The target is a Pseudomonas acyl carrier protein, from a family that carries growing acyl chains between enzymes. The site is mostly helical, with hydrophobic side chains set among largely acidic ones.

Target sequence: MDNVEERLNKVIAEQLGIEEADVITTANFETDLSADDLDITEIVISAERVFGITLDGDQVENVKTVNDLLVLVREKSPK

Starting nanobody (VHH): QVQLQESGGGLVQAGGSLRLSCAASGSISSFSLAGWYRQAPGKQREFVAISTEDRIYYAGSVKGRFTISRDNAKNTVYLQMNSLEPEDTAVYYCNVKLGRAYYWGQGTQVTVSA

In silico complex, binder last:
Amino acid sequence: MDNVEERLNKVIAEQLGIEEADVITTANFETDLSADDLDITEIVISAERVFGITLDGDQVENVKTVNDLLVLVREKSPK
Amino acid sequence: QVQLQESGGGLVQAGGSLRLSCAASGSISSFSLAGWYRQAPGKQREFVAISTEDRIYYAGSVKGRFTISRDNAKNTVYLQMNSLEPEDTAVYYCNVKLGRAYYWGQGTQVTVSA
Repeated sequence: MDNVEERLNKVIAEQLGIEEADVITTANFETDLSADDLDITEIVISAERVFGITLDGDQVENVKTVNDLLVLVREKSPK
Repeated sequence: QVQLQESGGGLVQAGGSLRLSCAASGSISSFSLAGWYRQAPGKQREFVAISTEDRIYYAGSVKGRFTISRDNAKNTVYLQMNSLEPEDTAVYYCNVKLGRAYYWGQGTQVTVSA
């Protein structure tokens, strides 16, 4: 697990009130982690702040799994 | 305790406009986050527009047509909806974050006829 993935898992765990170890990269936020759309929105907004990235509304609305967000964070992160 | 009341929904023909309002009760000075979500029959609720401390986000399907704004003096959040399409038909919900707490409105129906 690299630094980006570890930092993202911390953001997710803190928002959802779960353990970092329970944040599985293939997990679906809604069906596997019991997140609602507000939870997912807050996770995405928190990730923008933590990683210094900007996501547009199309990208936000298409985030369904932890991996979906991880890919966006890696693509958008500086260098 | 904060309560939200949406208004401004209704029936409109395609190409028309509506302005939704979401008035917060109680003594508040500002929202750290305000948003509009919608749920069409047989579909899951989806975000429409979100205003945070830093920026505003729009769903791709509404970008350029809808505008979120707020009036802190009236404790009210607005959604201006222009160029409405039948696919915009849904119940629209507002939510806000005050401090660490989230509040939801009851929803207002928007129906766009062809």

Numbering is sequential along each chain and follows no antibody scheme. Initially, the binder's CDR2 loop lies against target T41, I45, E48 and R49, CDR3 meets L38 and E42, and the framework reaches D37, L38 and the stretch from G57 to E61. All structures and binding effects here are computational calls from a model's assessment of the interface, not measurements. Each candidate is compared with the parent sequence, the best design so far.

## Candidate 1

R55Y and Y57S, both in CDR2, are predicted to weaken binding. In the parent sequence, R55 forms a salt bridge with target E48 and hydrogen-bonds to target T54, while Y57 contacts target I45 and E48. The candidate has no reliable placement, so the loss of these interactions is only a possible cause.

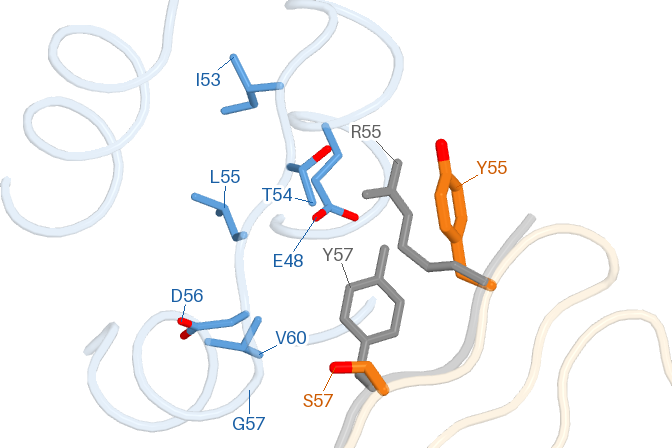
R55Y and Y57S are overlaid on the parent pose, with old side chains gray, new ones orange and target residues, including E48 and T54, blue. Only one of the repeated predictions is pictured each time, with dashes for its possible hydrogen bonds; the discussion ignores those that don't recur across predictions.

## Candidate 2

The CDR2 pair Y57P and Y58L underperforms in silico. Proline cannot donate Y57's hydrogen bond to target E48 and may distort the backbone, whereas Y58 only grazes target G57. The new contacts are uncertain.

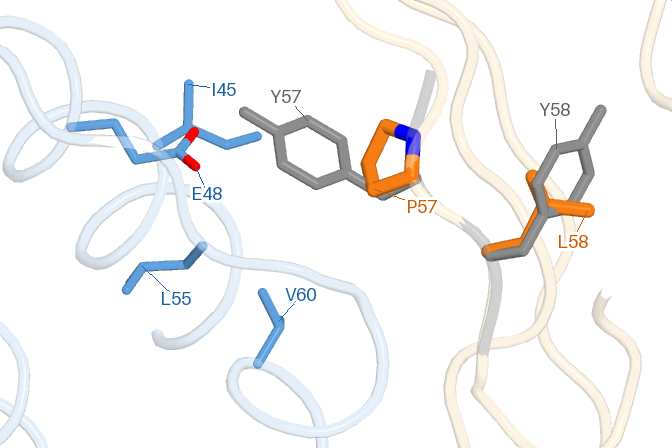
Y57P and Y58L are overlaid on the parent pose near target I45, E48 and V60.

## Candidate 3

L33I in CDR1 with Y102D in CDR3 is computed to be unfavorable. L33 skims target E42 and I45, while Y102 rests against target L38 and hydrogen-bonds to E42. No dependable pose emerges, but aspartate would offer less packing surface and could repel E42.

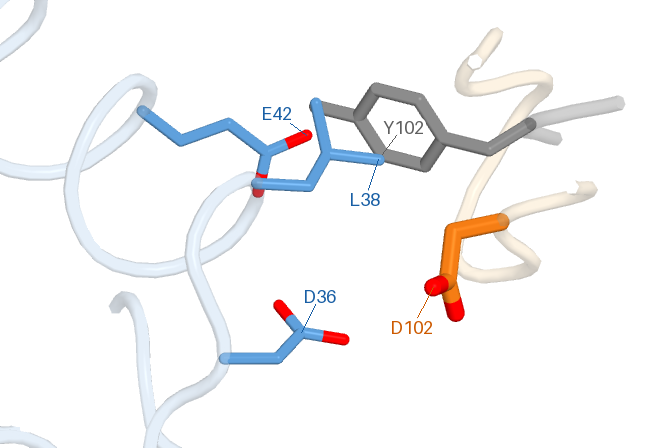
Y102D appears beside target D36, L38 and E42.

## Candidate 4

Combining D54G and R55N in CDR2 with Y102I in CDR3 is predicted to impair binding. The substitutions remove the charges that pair with target R49 and E48, and the hydroxyl that bonds to target E42. That combined loss may explain why the binder cannot be placed reliably.

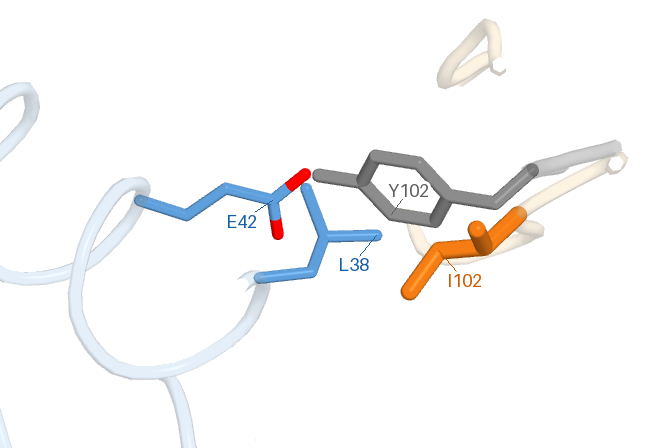
Y102I is shown with target L38 and E42.

## Candidate 5

With I50H and A59R in CDR2, the design underperforms in silico. I50 sits against target T41, and A59 brushes target D58 and E61. Arginine might suit those acids and histidine might fit poorly against T41, but the pose is too uncertain to tell.

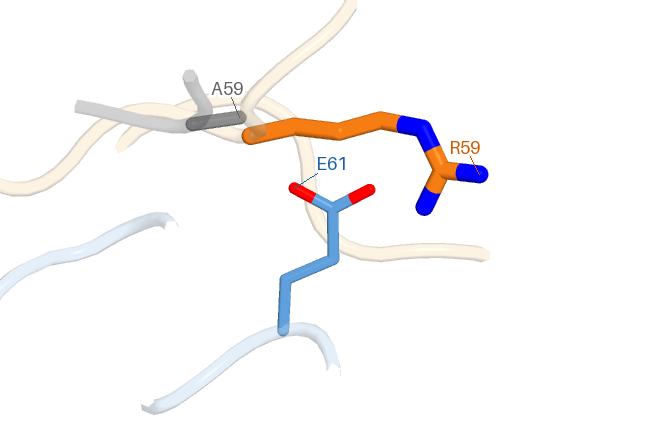
A59R is drawn with target E61.

## Candidate 6

T52F and R55Y in CDR2 are computed to be unfavorable. T52 contacts target I45, and R55 pairs with target E48. Aromatic rings at both positions may crowd this helix, though their placement is unresolved.

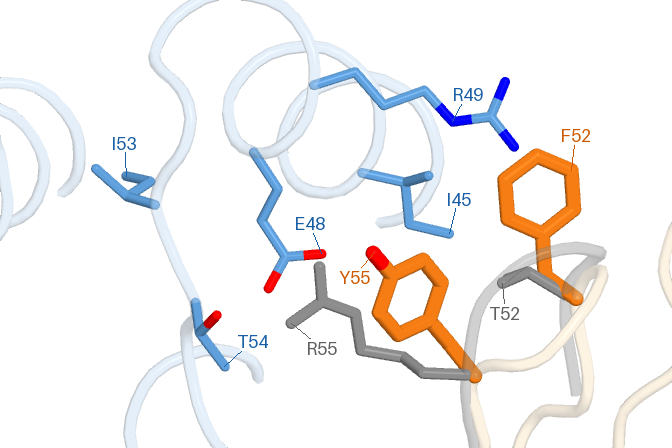
T52F and R55Y are superimposed on the parent pose beside target I45, E48 and R49.

## Candidate 7

At the same positions, T52N and R55L are predicted to weaken binding. Asparagine brings a more polar group to the position facing target I45, and leucine cannot pair with target E48. Either could matter, and there is no trustworthy pose to distinguish them.

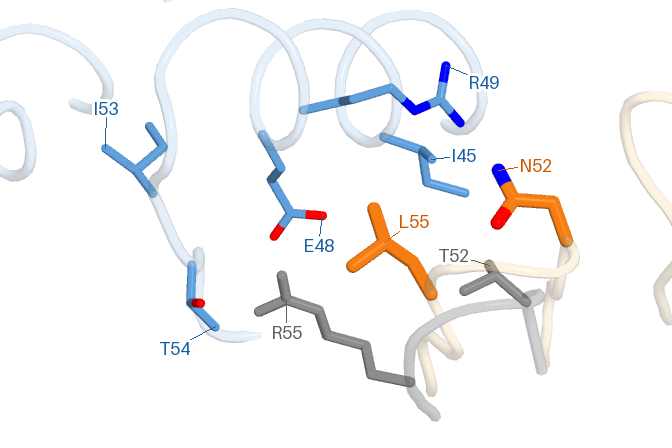
T52N and R55L appear with target I45, E48 and R49.

## Candidate 8

L33I in CDR1 plus E53K in CDR2 underperforms in silico. L33 makes only glancing contact, but E53 forms a salt bridge with target R49. Repulsion between lysine and that arginine is plausible, although the bound arrangement is uncertain.

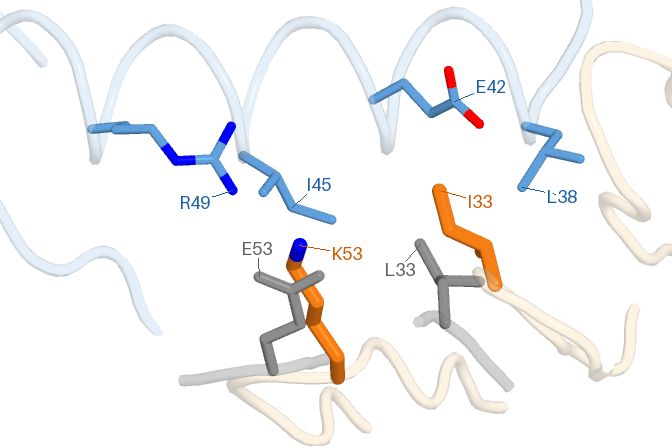
L33I and E53K are shown with target E42, I45 and R49.

## Candidate 9

The CDR2 substitutions R55Y and Y57E are predicted to impair binding. Both original residues engage target E48. Removing a positive charge and adding a negative one nearby may repel that acid, but the model settles on no clear pose.

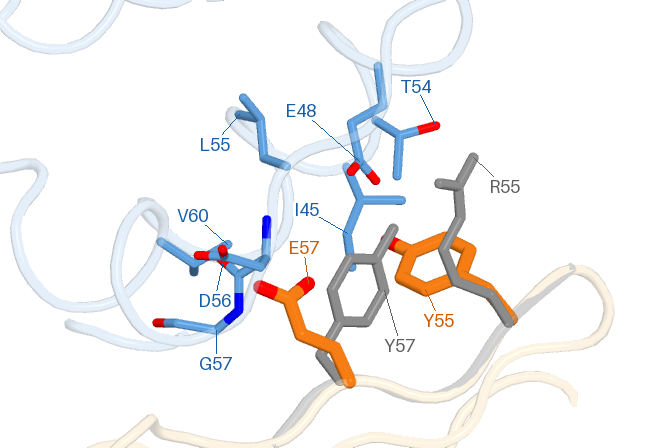
R55Y and Y57E are laid onto the parent pose near target I45, E48 and T54.

## Candidate 10

T52V in CDR2, with G99N and A101Q in CDR3, is computed to be unfavorable. Valine is close in size to the threonine facing target I45, and neither G99 nor A101 consistently touches the target. The old contacts do not explain the result, and the new ones are unresolved.

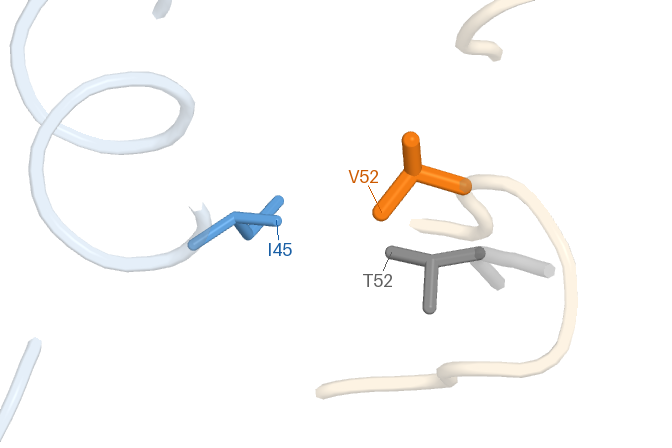
T52V is drawn beside target I45.

## Candidate 11

L33I in CDR1 with Y58G in CDR2 performs about like the parent sequence in silico. Both positions stay marginal, I33 near target E42 and I45, and G58 near target G57 and D58. Binder N95 gains contact with target L38. This tolerance suggests that Y102D and E53K caused the trouble in candidates 3 and 8. The starting design remains the parent sequence.

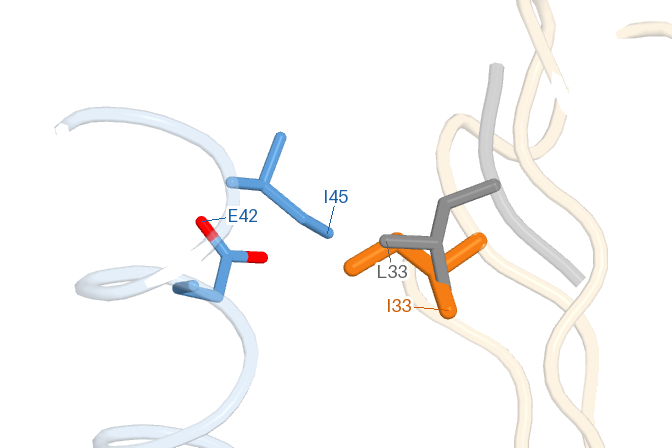
L33I appears with target E42 and I45.

## Candidate 12

Together, T52V, R55S and Y57L in CDR2 are predicted to strengthen binding. V52 keeps the contact with target I45 and adds R49. S55 lies against those same residues, giving up arginine's bonds to target E48 and T54. L57 meets target V44 and V60, whereas tyrosine met I45 and E48. Binder D54 loses its salt bridge to target R49.

Better hydrophobic packing plausibly outweighs the lost polar bonds, though no single substitution can be credited. All three enter the parent sequence.

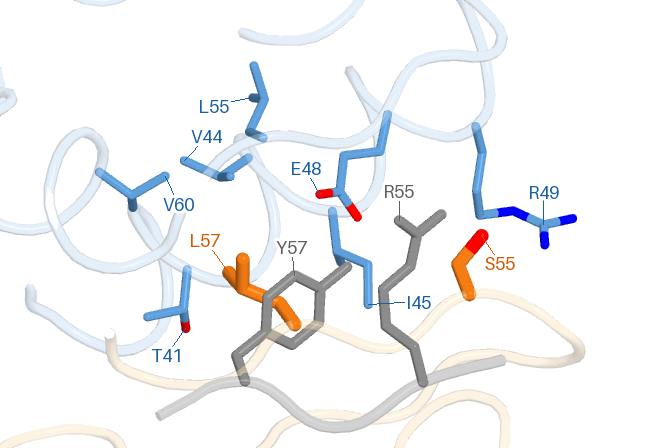
R55S and Y57L are shown with target V44, I45, R49 and V60.

## Candidate 13

L33F in CDR1 with Y102H in CDR3 outperforms the parent sequence in silico by a wide margin. F33 keeps leucine's contact with target E42 and extends to L38. H102 preserves tyrosine's packing against L38 and its hydrogen bond to E42. Binder Y37 and N95 gain contact with target D37 and L38, respectively, while binder L57 and K97 lose packing against target V44 and E42.

Fuller enclosure of L38 may explain the gain, and both substitutions are carried forward.

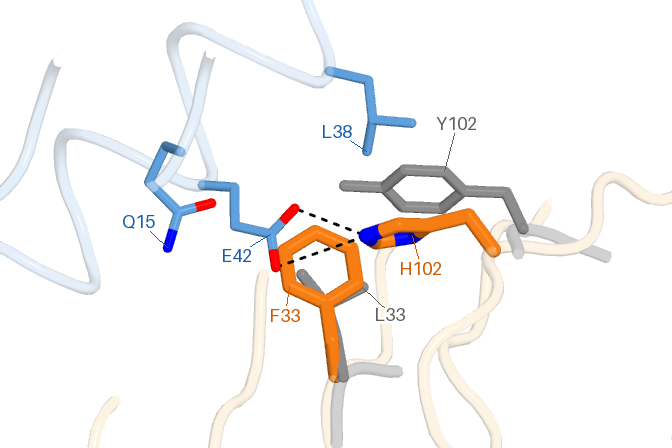
L33F and Y102H appear with target Q15, L38 and E42.

## Candidate 14

F33L in CDR1 and V52A in CDR2 are predicted to weaken binding. L33 touches target E42 and I45 but no longer reaches L38. A52 retains target I45 but loses R49, and binder E53 loses its salt bridge to that arginine. The smaller side chains seem to underfill the site, despite a new hydrogen bond from binder S55 to target E48. Neither is kept.

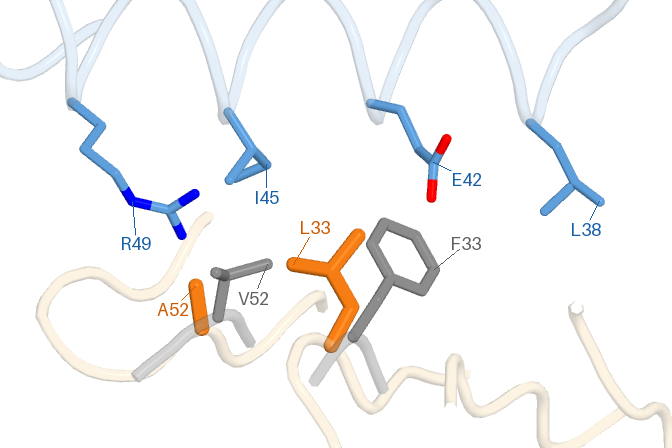
F33L and V52A are drawn with target L38, E42, I45 and R49.

## Candidate 15

S51D with V52I in CDR2 is computed to be strongly unfavorable. S51 lightly brushes target I45, and V52 fits against I45 and R49. A charge near that hydrophobic surface, or extra bulk, could disrupt the fit, but no reliable pose confirms either. The parent sequence stands.

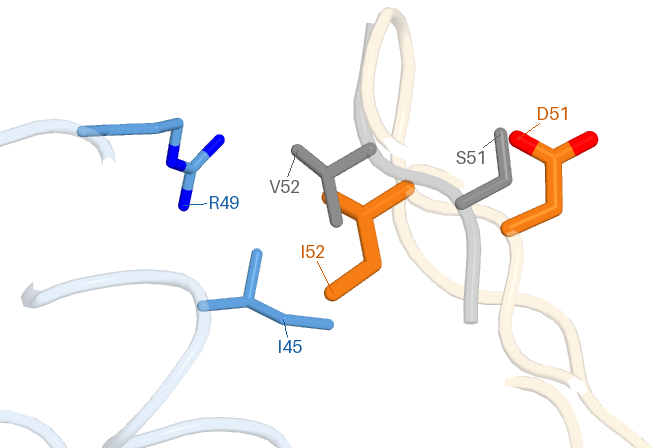
S51D and V52I are shown near target I45 and R49.

## Candidate 16

V52R and S55W in CDR2, with N95L in CDR3, are predicted to impair binding severely. V52 and S55 sit against target I45, and N95 against target L38. The new placement is uncertain, but large residues may crowd the helix, and arginine could repel target R49. None is retained.

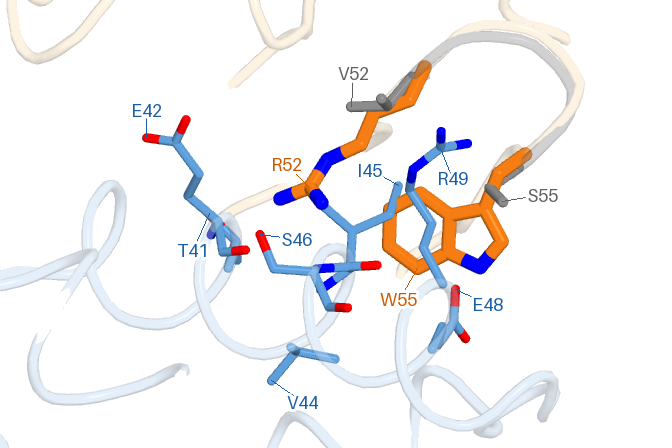
V52R and S55W are overlaid on the parent pose beside target I45, E48 and R49.

## Candidate 17

Y58M in CDR2 with A101Q in CDR3 is predicted to improve binding. M58, like tyrosine, only grazes target G57, and binder position 101 still has no consistent contact. Elsewhere, binder D54 regains its salt bridge with target R49, and binder L57 again meets target V44. The effect may be indirect, since the substituted residues' own contacts do not explain it. Both are kept.

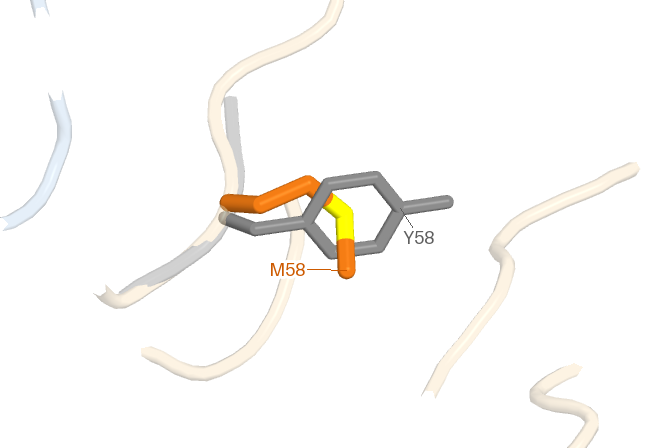
Y58M is shown with no target residue close enough to draw.

## What the predictions favor

Candidate 17 is the best design overall and far outperforms the start in silico, with a confidently modelled interface. It carries L33F, T52V, R55S, Y57L, Y58M, A101Q and Y102H.

Final sequence: QVQLQESGGGLVQAGGSLRLSCAASGSISSFSFAGWYRQAPGKQREFVAISVEDSILMAGSVKGRFTISRDNAKNTVYLQMNSLEPEDTAVYYCNVKLGRQHYWGQGTQVTVSA

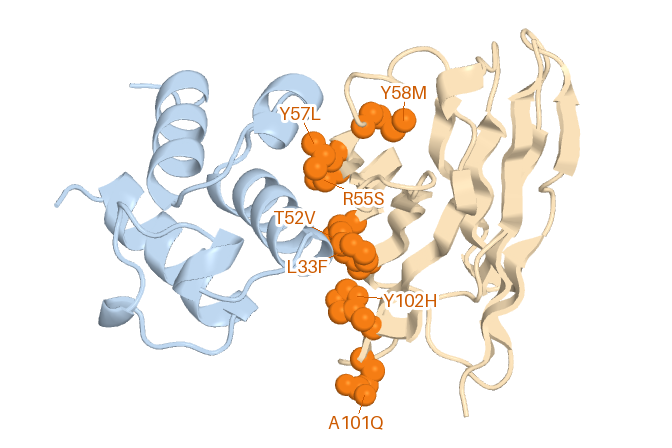
The final complex shows the target in pale blue and the binder in pale orange, with side chains changed from the start as orange spheres.

The predictions favor rings around target L38, supplied by binder F33, Y37, H102 and W104. Nearby acids take complementary partners: binder R45 pairs with target D37, while binder K97 and H102 give target E42 a salt bridge and a hydrogen bond.

Across target T41, V44, I45 and V60, they favor hydrophobic packing from binder F47, I50, V52 and L57, with a small serine at 55. Acids at binder positions 53 and 54 suit target R49. A salt bridge to target E48 appears dispensable, although replacing binder R55 succeeds only in the combination V52, S55 and L57.

Because every candidate combines substitutions, the things to avoid are inferences: positive charge facing target R49, acids at binder positions 51, 57 or 102, bulky replacements at 52 or 55, and shrinking 33 and 52 together.